An antibody approaching this site on a DUF6527 family protein from Pseudomonadota faced a mixed chemical problem. Exposed strands offered nonpolar side chains to cover, but acidic residues lay among them and in the neighbouring loops, and burying a carboxylate is costly unless a polar partner replaces the lost water.

Target sequence: MSLIRLVSRSWESLVAWFRGDFICVDAHGDEPPEKITRRRLIRMIDEGEPWAAVMMCPCGCGEVIELSLSPASKNRWKLAIEANRPTLHPSVWRNAGCRSHFWVRRGRVHWVS

Starting antibody Fv: VH: QVQLQESGPGLVKPSETLSLTCTVSGFPLDNYFLHWVRQAPGKGLEWLGVIYLDGNTRYNTPFTSRLTISVDTSKNQFSLKLSSVTAADTAVYYCARGFVSFASHWGQGTLVTVSS VL: EIVLTQSPDFQSVTPKEKVTITCRASQSDNSFMHWYQQKPDQSPKLLIKHAAILSSGIPSRFSGSGSGTDFTLTINSLEAEDAATYYCQQYDSSPYTFGQGTKLEIK

A model of the two together, with the target as the first chain:
Amino acid sequence: MSLIRLVSRSWESLVAWFRGDFICVDAHGDEPPEKITRRRLIRMIDEGEPWAAVMMCPCGCGEVIELSLSPASKNRWKLAIEANRPTLHPSVWRNAGCRSHFWVRRGRVHWVS
Amino acid sequence: QVQLQESGPGLVKPSETLSLTCTVSGFPLDNYFLHWVRQAPGKGLEWLGVIYLDGNTRYNTPFTSRLTISVDTSKNQFSLKLSSVTAADTAVYYCARGFVSFASHWGQGTLVTVSS
Amino acid sequence: EIVLTQSPDFQSVTPKEKVTITCRASQSDNSFMHWYQQKPDQSPKLLIKHAAILSSGIPSRFSGSGSGTDFTLTINSLEAEDAATYYCQQYDSSPYTFGQGTKLEIK
Repeated sequence: MSLIRLVSRSWESLVAWFRGDFICVDAHGDEPPEKITRRRLIRMIDEGEPWAAVMMCPCGCGEVIELSLSPASKNRWKLAIEANRPTLHPSVWRNAGCRSHFWVRRGRVHWVS
Repeated sequence: QVQLQESGPGLVKPSETLSLTCTVSGFPLDNYFLHWVRQAPGKGLEWLGVIYLDGNTRYNTPFTSRLTISVDTSKNQFSLKLSSVTAADTAVYYCARGFVSFASHWGQGTLVTVSS
Repeated sequence: EIVLTQSPDFQSVTPKEKVTITCRASQSDNSFMHWYQQKPDQSPKLLIKHAAILSSGIPSRFSGSGSGTDFTLTINSLEAEDAATYYCQQYDSSPYTFGQGTKLEIK
């Protein structure tokens, strides 16, 4: 791993933090991750297979969102990661609670209203 | 090996406060979603509430005025208090640890009867 | 506010039969269905997570499928010890929502 690549990843994380963008962090197993924070999308990996994405709702309501990434689920989300910035497809649309509807693209939240 | 054990009085009088403790082992309390669920005799499961990893609580709507869930990490315990009970609160009470969307480990349950 | 409706409420079955239990959500959303088994006088036990993934230690005769609003739990050769009540469960926002249960008895 080159020093330039390490410094670039640190810079991208700093920029994401100031803008409130999400960064993607991996966690292993089917146990809850140690910490779920406002600006982290956690990719849950079990036996080398991504199965869930976990994030705090960006609206600030305090709820935790879990999305299926497993191909065994017909209603799965696709998660792409570039420079630690996640892109989710399709949009996240909550039918209860805060009823937020948003896209995550390169870590940035784009609200649908 | 993850284990959860409910404890508390089996009989509570109407209008009093039901108080239960869940003693846990095999996982750190501050690292999981911790739930209380109850089941009236012959009936289905009813979710009561949860305490999140950050210490925040969420309660099922009918219970928001009567229910308190708390945690004591030094004793590996979390607790339920339900005030102003009636016969309708007679149930088996379960504590559970979950992931965000499911409960993977359950206690054995404890029956609480509300009767004069 | 999602309502989960299971079908049937009750079924009397013989060993070795294939059994299918359905769960219908009142809304299609971005969450997923889980299944629990509860034997008499026991606590619930997680069978299936994320509609189709068997929980650790669950026999392969159990399987799940479905998406959107319609989900199924299948037992592909019922054993006597499978006599239990089965619950579907979904999470959307704060509350865990359970179906009303499906009781299986051995005949």

All structures and binding outcomes here came from computed models of the complex, not from measurement. Numbering is sequential along each chain, and antibody residues are marked heavy-chain or light-chain.

The first candidate, heavy-chain Asn31 to Tyr, was computed to be positive for binding against the starting design. In CDR-H1, the asparagine had only grazed target Pro33 and Glu34, whereas the tyrosine lay against Glu34 and Lys35. Among other shifts, heavy-chain Asp30 gained a salt bridge to target Lys35, while some packing elsewhere was lost. The ring's reach probably helped, and this became the baseline, the best design so far.

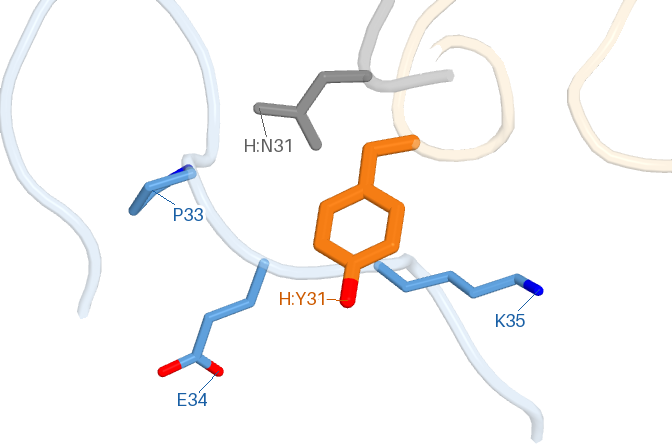
Heavy-chain Asn31 to Tyr, with the old side chain gray, the new one orange, and target Pro33, Glu34 and Lys35 blue. Here and below, any dashes link polar atoms that lie close in one sampled model; the text goes by what most predictions agree on, which may be fewer bonds.

With light-chain Phe32 to Leu, the complex was predicted to form more readily. This CDR-L1 phenylalanine had covered target Glu66, Leu67 and Ser68, and leucine kept only Glu66. However, the pose shifted: light-chain His50 gained a backbone hydrogen bond to target Ser73, and light-chain Ala52 met target Ala72. The smaller side chain may have let the light chain settle better. Leucine was carried forward.

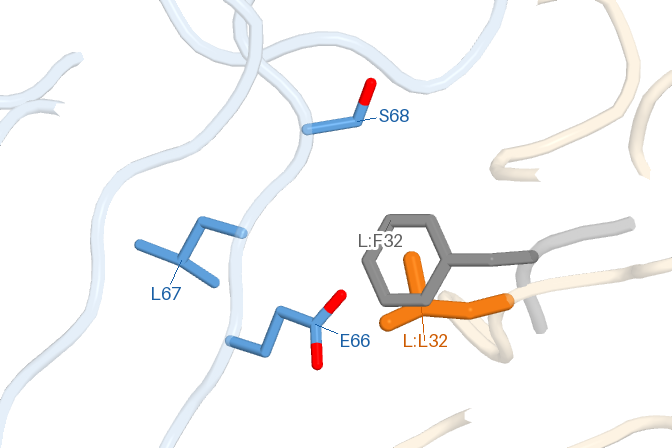
Light-chain Phe32 to Leu beside target Glu66, Leu67 and Ser68.

When heavy-chain Phe99 to Val was introduced, the modelled complex was weaker. The CDR-H3 ring had touched target Glu31, Pro32, Met44, Trp51, Val54 and Glu66. Valine reached only Glu31 and Pro32, apparently too short for the hydrophobic patch on the strands, so phenylalanine stayed.

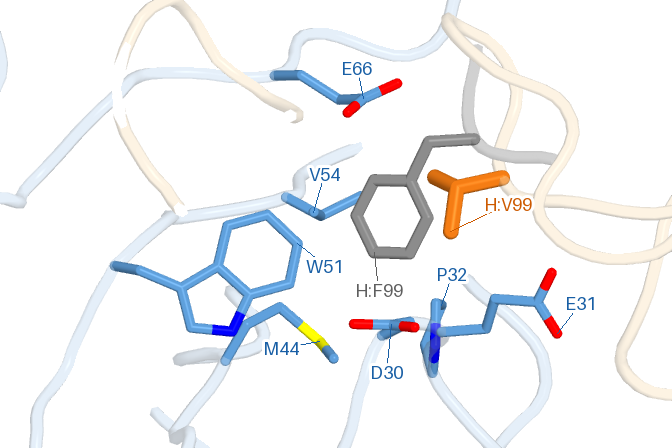
Heavy-chain Phe99 to Val with target Glu31, Pro32, Met44, Trp51, Val54 and Glu66.

Heavy-chain Tyr31 back to Asn, paired with light-chain Asp92 to Ser, was computed as flat for binding against the baseline. The tyrosine, by now resting only on target Glu34, gave way to glancing contacts, and either residue at light-chain position 92 in CDR-L3 merely skimmed target Asn95. Tyrosine may have mattered less in the shifted pose, but the replacements were not separated here. Neither was kept.

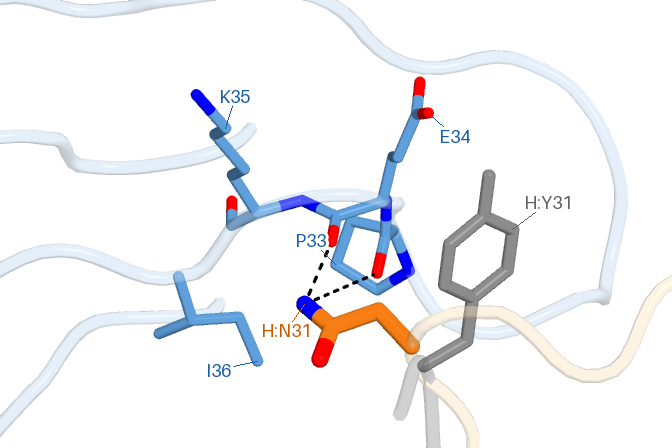
Heavy-chain Tyr31 to Asn along target Pro33, Glu34, Lys35 and Ile36.

With light-chain Leu32 to Ser, the complex was expected to form far less readily. Serine lost leucine's packing on target Glu66 and found no lasting partner, and the backbone hydrogen bond from light-chain His50 to target Ser73 disappeared. Shrinking this position evidently had a limit, perhaps because some nonpolar bulk was needed.

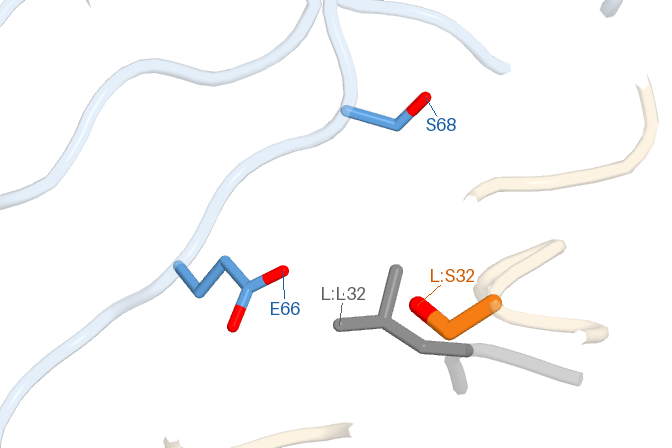
Light-chain Leu32 to Ser near target Glu66 and Ser68.

Introducing heavy-chain Arg97 to Phe weakened predicted binding. This CDR-H3 arginine had formed a salt bridge with target Glu31, while the ring leaned on target Pro32 instead. That packing seemed poor compensation for removing the carboxylate's positive partner.

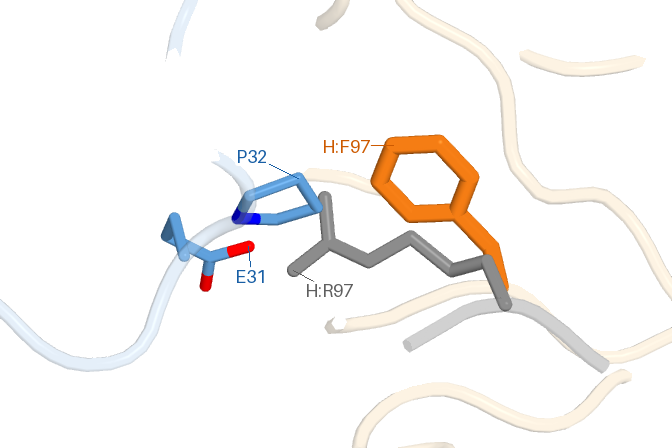
Heavy-chain Arg97 to Phe beside target Glu31 and Pro32.

Light-chain His50 to Tyr was computed to be negative for binding. From CDR-L2, histidine had packed against target Trp51, Glu66 and Ser68, hydrogen bonding to Glu66, Ser68 and, through its backbone, Ser73. Tyrosine kept the packing and added target Ala52, but bonded only to Glu66, and heavy-chain Phe102 came off target Trp51. The larger ring probably fitted this polar network less well.

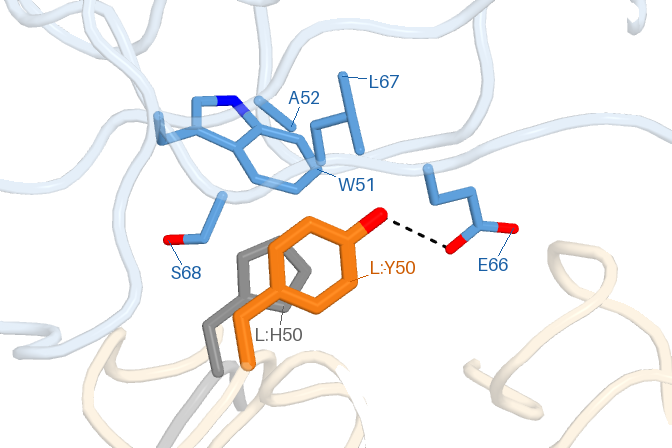
Light-chain His50 to Tyr with target Trp51, Ala52, Glu66 and Ser68.

After light-chain Ser31 to Gly, the complex was predicted to form about as readily as the baseline. Both residues only brushed target Asn75 from CDR-L1, so there was apparently little to lose. Serine remained.

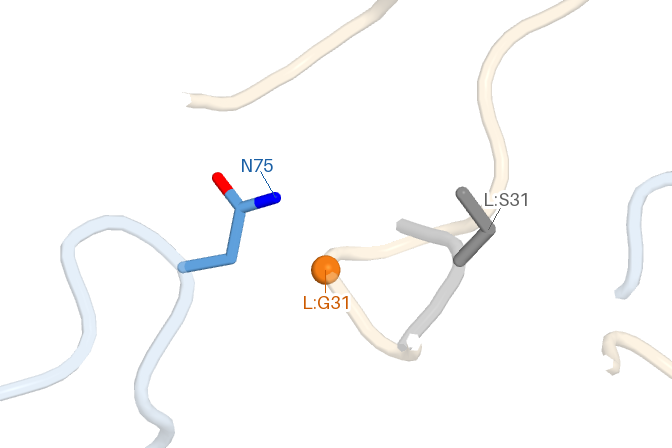
Light-chain Ser31 to Gly near target Asn75.

When light-chain His50 to Asn was introduced, predicted binding was far weaker. No reliable pose emerged, so new contacts could not be read. Asparagine can mimic some of histidine's hydrogen bonding, but plausibly lacked the reach and ring surface to engage target Trp51, Glu66 and Ser68 together.

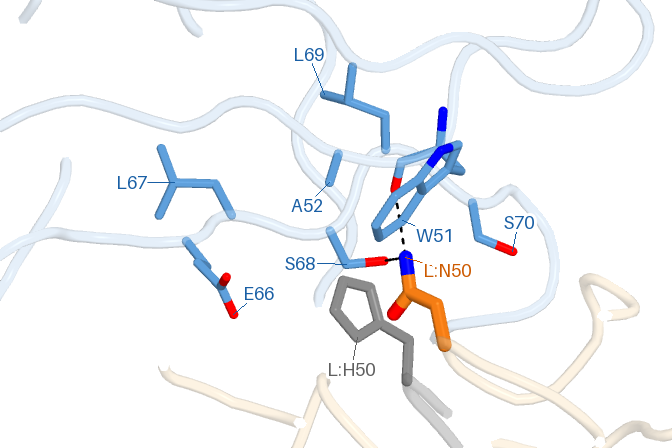
Light-chain His50 to Asn with target Trp51, Glu66, Ser68 and Ser70.

Light-chain Asp92 to Thr came out flat for computed binding and was not kept. Aspartate had scarcely reached target Asn95, and threonine made no persistent contact. Removing a negative charge offered no evident benefit this far out, even against an acidic site.

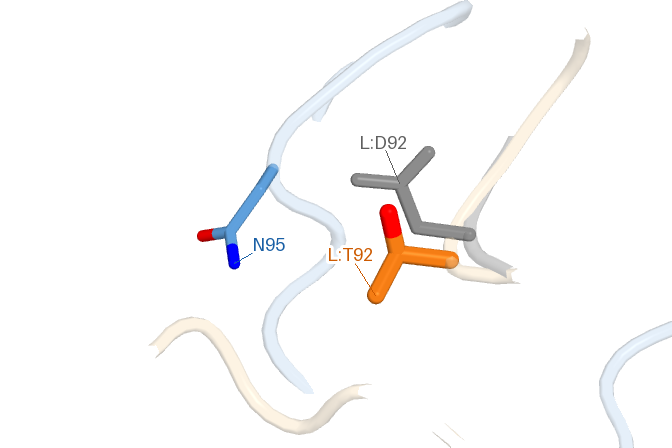
Light-chain Asp92 to Thr near target Asn95.

With light-chain Leu32 to Arg, the complex was predicted to form less readily. Where leucine had packed against target Glu66, arginine hardly touched it and made no salt bridge. Heavy-chain Asp30 regained its pairing with target Lys35, but that apparently did not offset losing the compact nonpolar side chain.

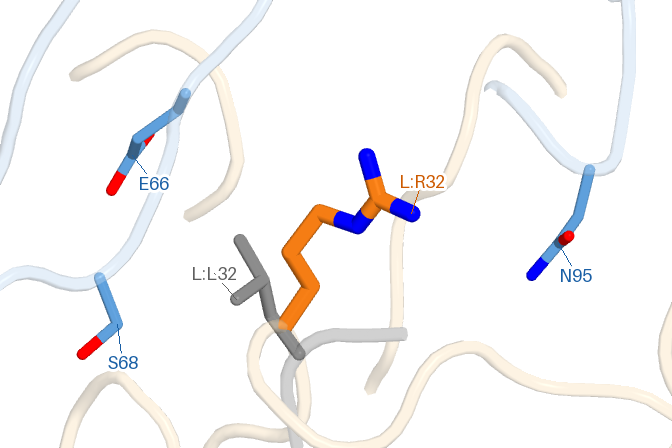
Light-chain Leu32 to Arg with target Glu66, Ser68 and Asn95.

Introducing light-chain His50 to Val made the modelled complex far weaker. The pose was again too uncertain to interpret. Valine has neither a ring nor side-chain hydrogen bonding groups, so it presumably could not replace histidine against target Glu66 and Ser68.

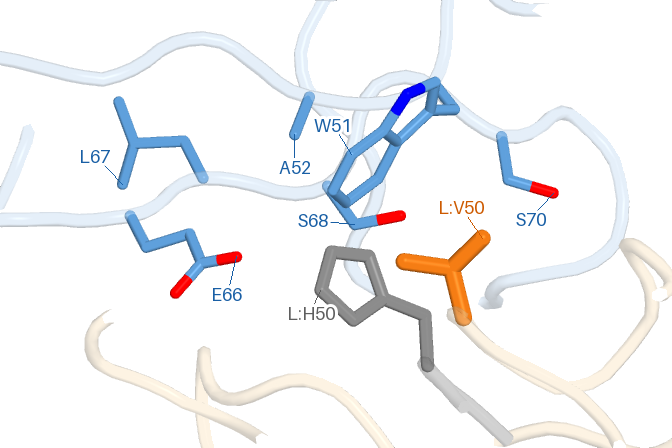
Light-chain His50 to Val with target Trp51, Glu66, Ser68 and Ser70.

Light-chain Ala52 to Ser was negative for computed binding relative to the baseline. This CDR-L2 replacement traded packing on target Ala72 for a hydrogen bond to target Ser70. Despite some gains elsewhere, heavy-chain Phe99 left target Trp51 and light-chain His50 lost its bond to target Ser73. The hydroxyl may have nudged the interface into a poorer fit, and alanine stayed.

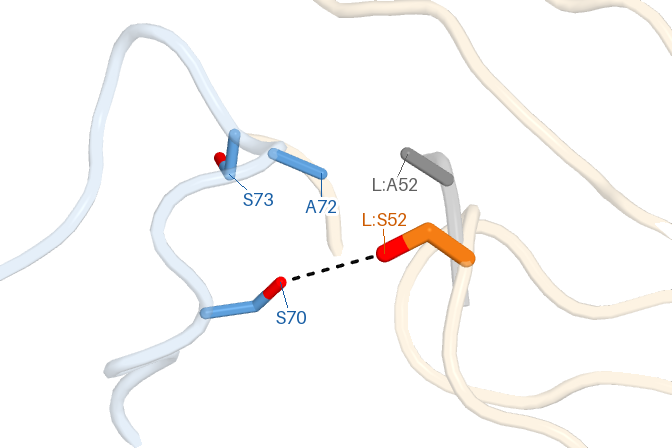
Light-chain Ala52 to Ser beside target Ser70, Ala72 and Ser73.

With heavy-chain Leu53 to Phe and light-chain Ser56 to Asn together, the complex was predicted to form more readily. In CDR-H2, phenylalanine kept leucine's contact with target Ile36 and extended to Val64, covering more nonpolar surface. In CDR-L2, where serine had no stable partner, asparagine packed against target Asp30 and hydrogen bonded to it. Either or both could have explained the gain, and both entered the baseline.

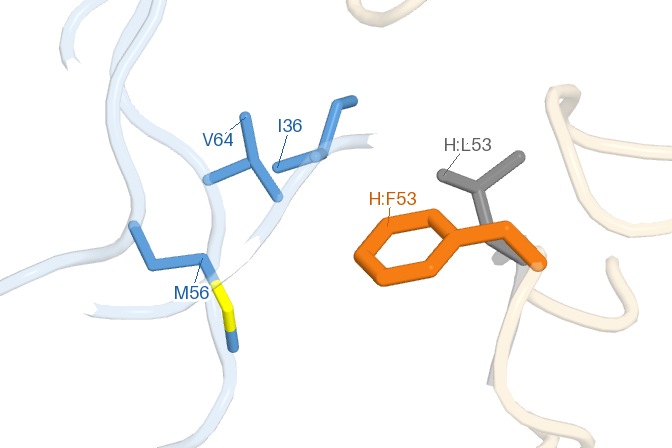
Heavy-chain Leu53 to Phe with target Ile36, Met56 and Val64.

When heavy-chain Val100 to Lys was introduced, the predicted complex was weaker than this new baseline. The CDR-H3 lysine retained valine's packing on target Val64, hydrogen bonded to that residue's backbone and formed a salt bridge with target Glu63. These contacts did not explain the loss, though desolvating and ordering a flexible charged side chain might have.

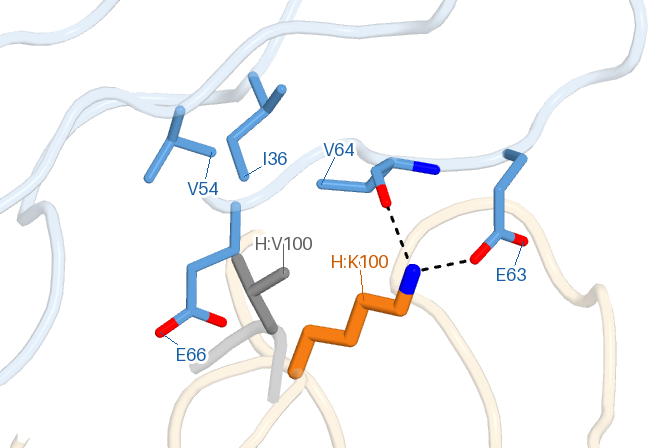
Heavy-chain Val100 to Lys with target Ile36, Val54, Glu63, Val64 and Glu66.

Light-chain Ser31 to Gly, repeated on the updated baseline, was computed as flat for binding. Serine lightly touched target Ser73 and Asn75, and glycine only Asn75, consistent with a peripheral position. It was not kept.

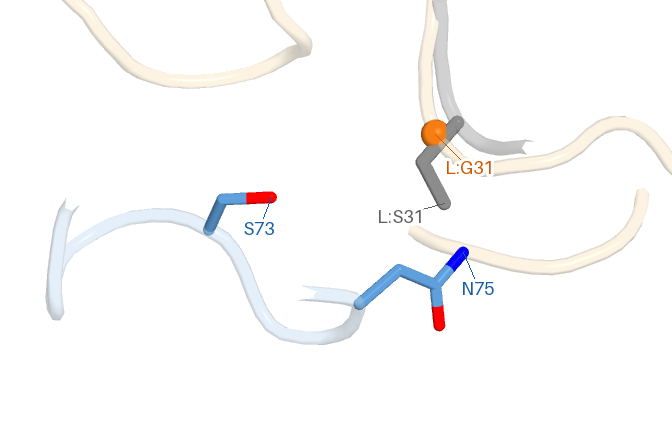
Light-chain Ser31 to Gly near target Ser73 and Asn75.

The best design overall combined heavy-chain Asn31 to Tyr and Leu53 to Phe with light-chain Phe32 to Leu and Ser56 to Asn. Its predicted binding was far better than that of the start, with moderate confidence in the modelled interface.

Final sequence: VH: QVQLQESGPGLVKPSETLSLTCTVSGFPLDYYFLHWVRQAPGKGLEWLGVIYFDGNTRYNTPFTSRLTISVDTSKNQFSLKLSSVTAADTAVYYCARGFVSFASHWGQGTLVTVSS VL: EIVLTQSPDFQSVTPKEKVTITCRASQSDNSLMHWYQQKPDQSPKLLIKHAAILSNGIPSRFSGSGSGTDFTLTINSLEAEDAATYYCQQYDSSPYTFGQGTKLEIK

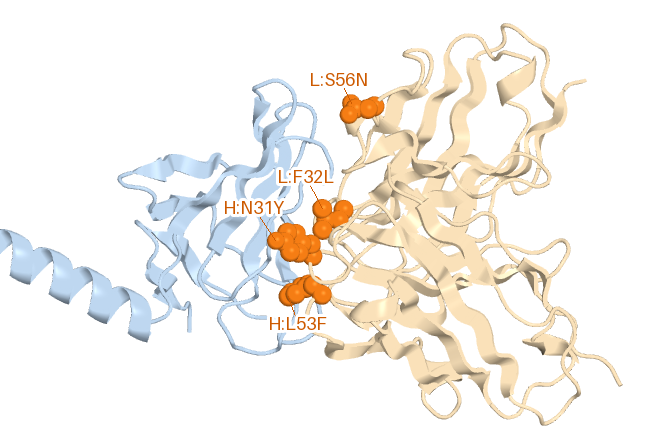
The whole final complex, with the target pale blue, the antibody pale orange, and side chains that differ from the start as orange spheres.

The predictions favored a binder that covered this target's hydrophobic patches while giving its carboxylates well-placed partners. On the heavy chain, that meant aromatic Phe99 against target Met44 and Val54, positive Arg97 at target Glu31, and compact Val100 on target Val64. Heavy-chain Tyr52 and Arg58 served target Glu63, and heavy-chain Ser101 served target Glu66, though these were never varied. On the light chain, the models preferred the hydrogen bonding ring of His50 at target Trp51, Glu66 and Ser68, supported by medium-sized, nonpolar light-chain Leu32 and small Ala52.

Around the edge, heavy-chain Phe53 and light-chain Asn56 were favored as a pair, heavy-chain Tyr31 helped at least in the original pose, and light-chain positions 31 and 92 tolerated what was tried. The predictions argued against replacing light-chain His50, shortening heavy-chain Phe99, removing the charge of heavy-chain Arg97, making light-chain positions 32 or 52 polar, or adding a positive charge simply because a glutamate lay nearby.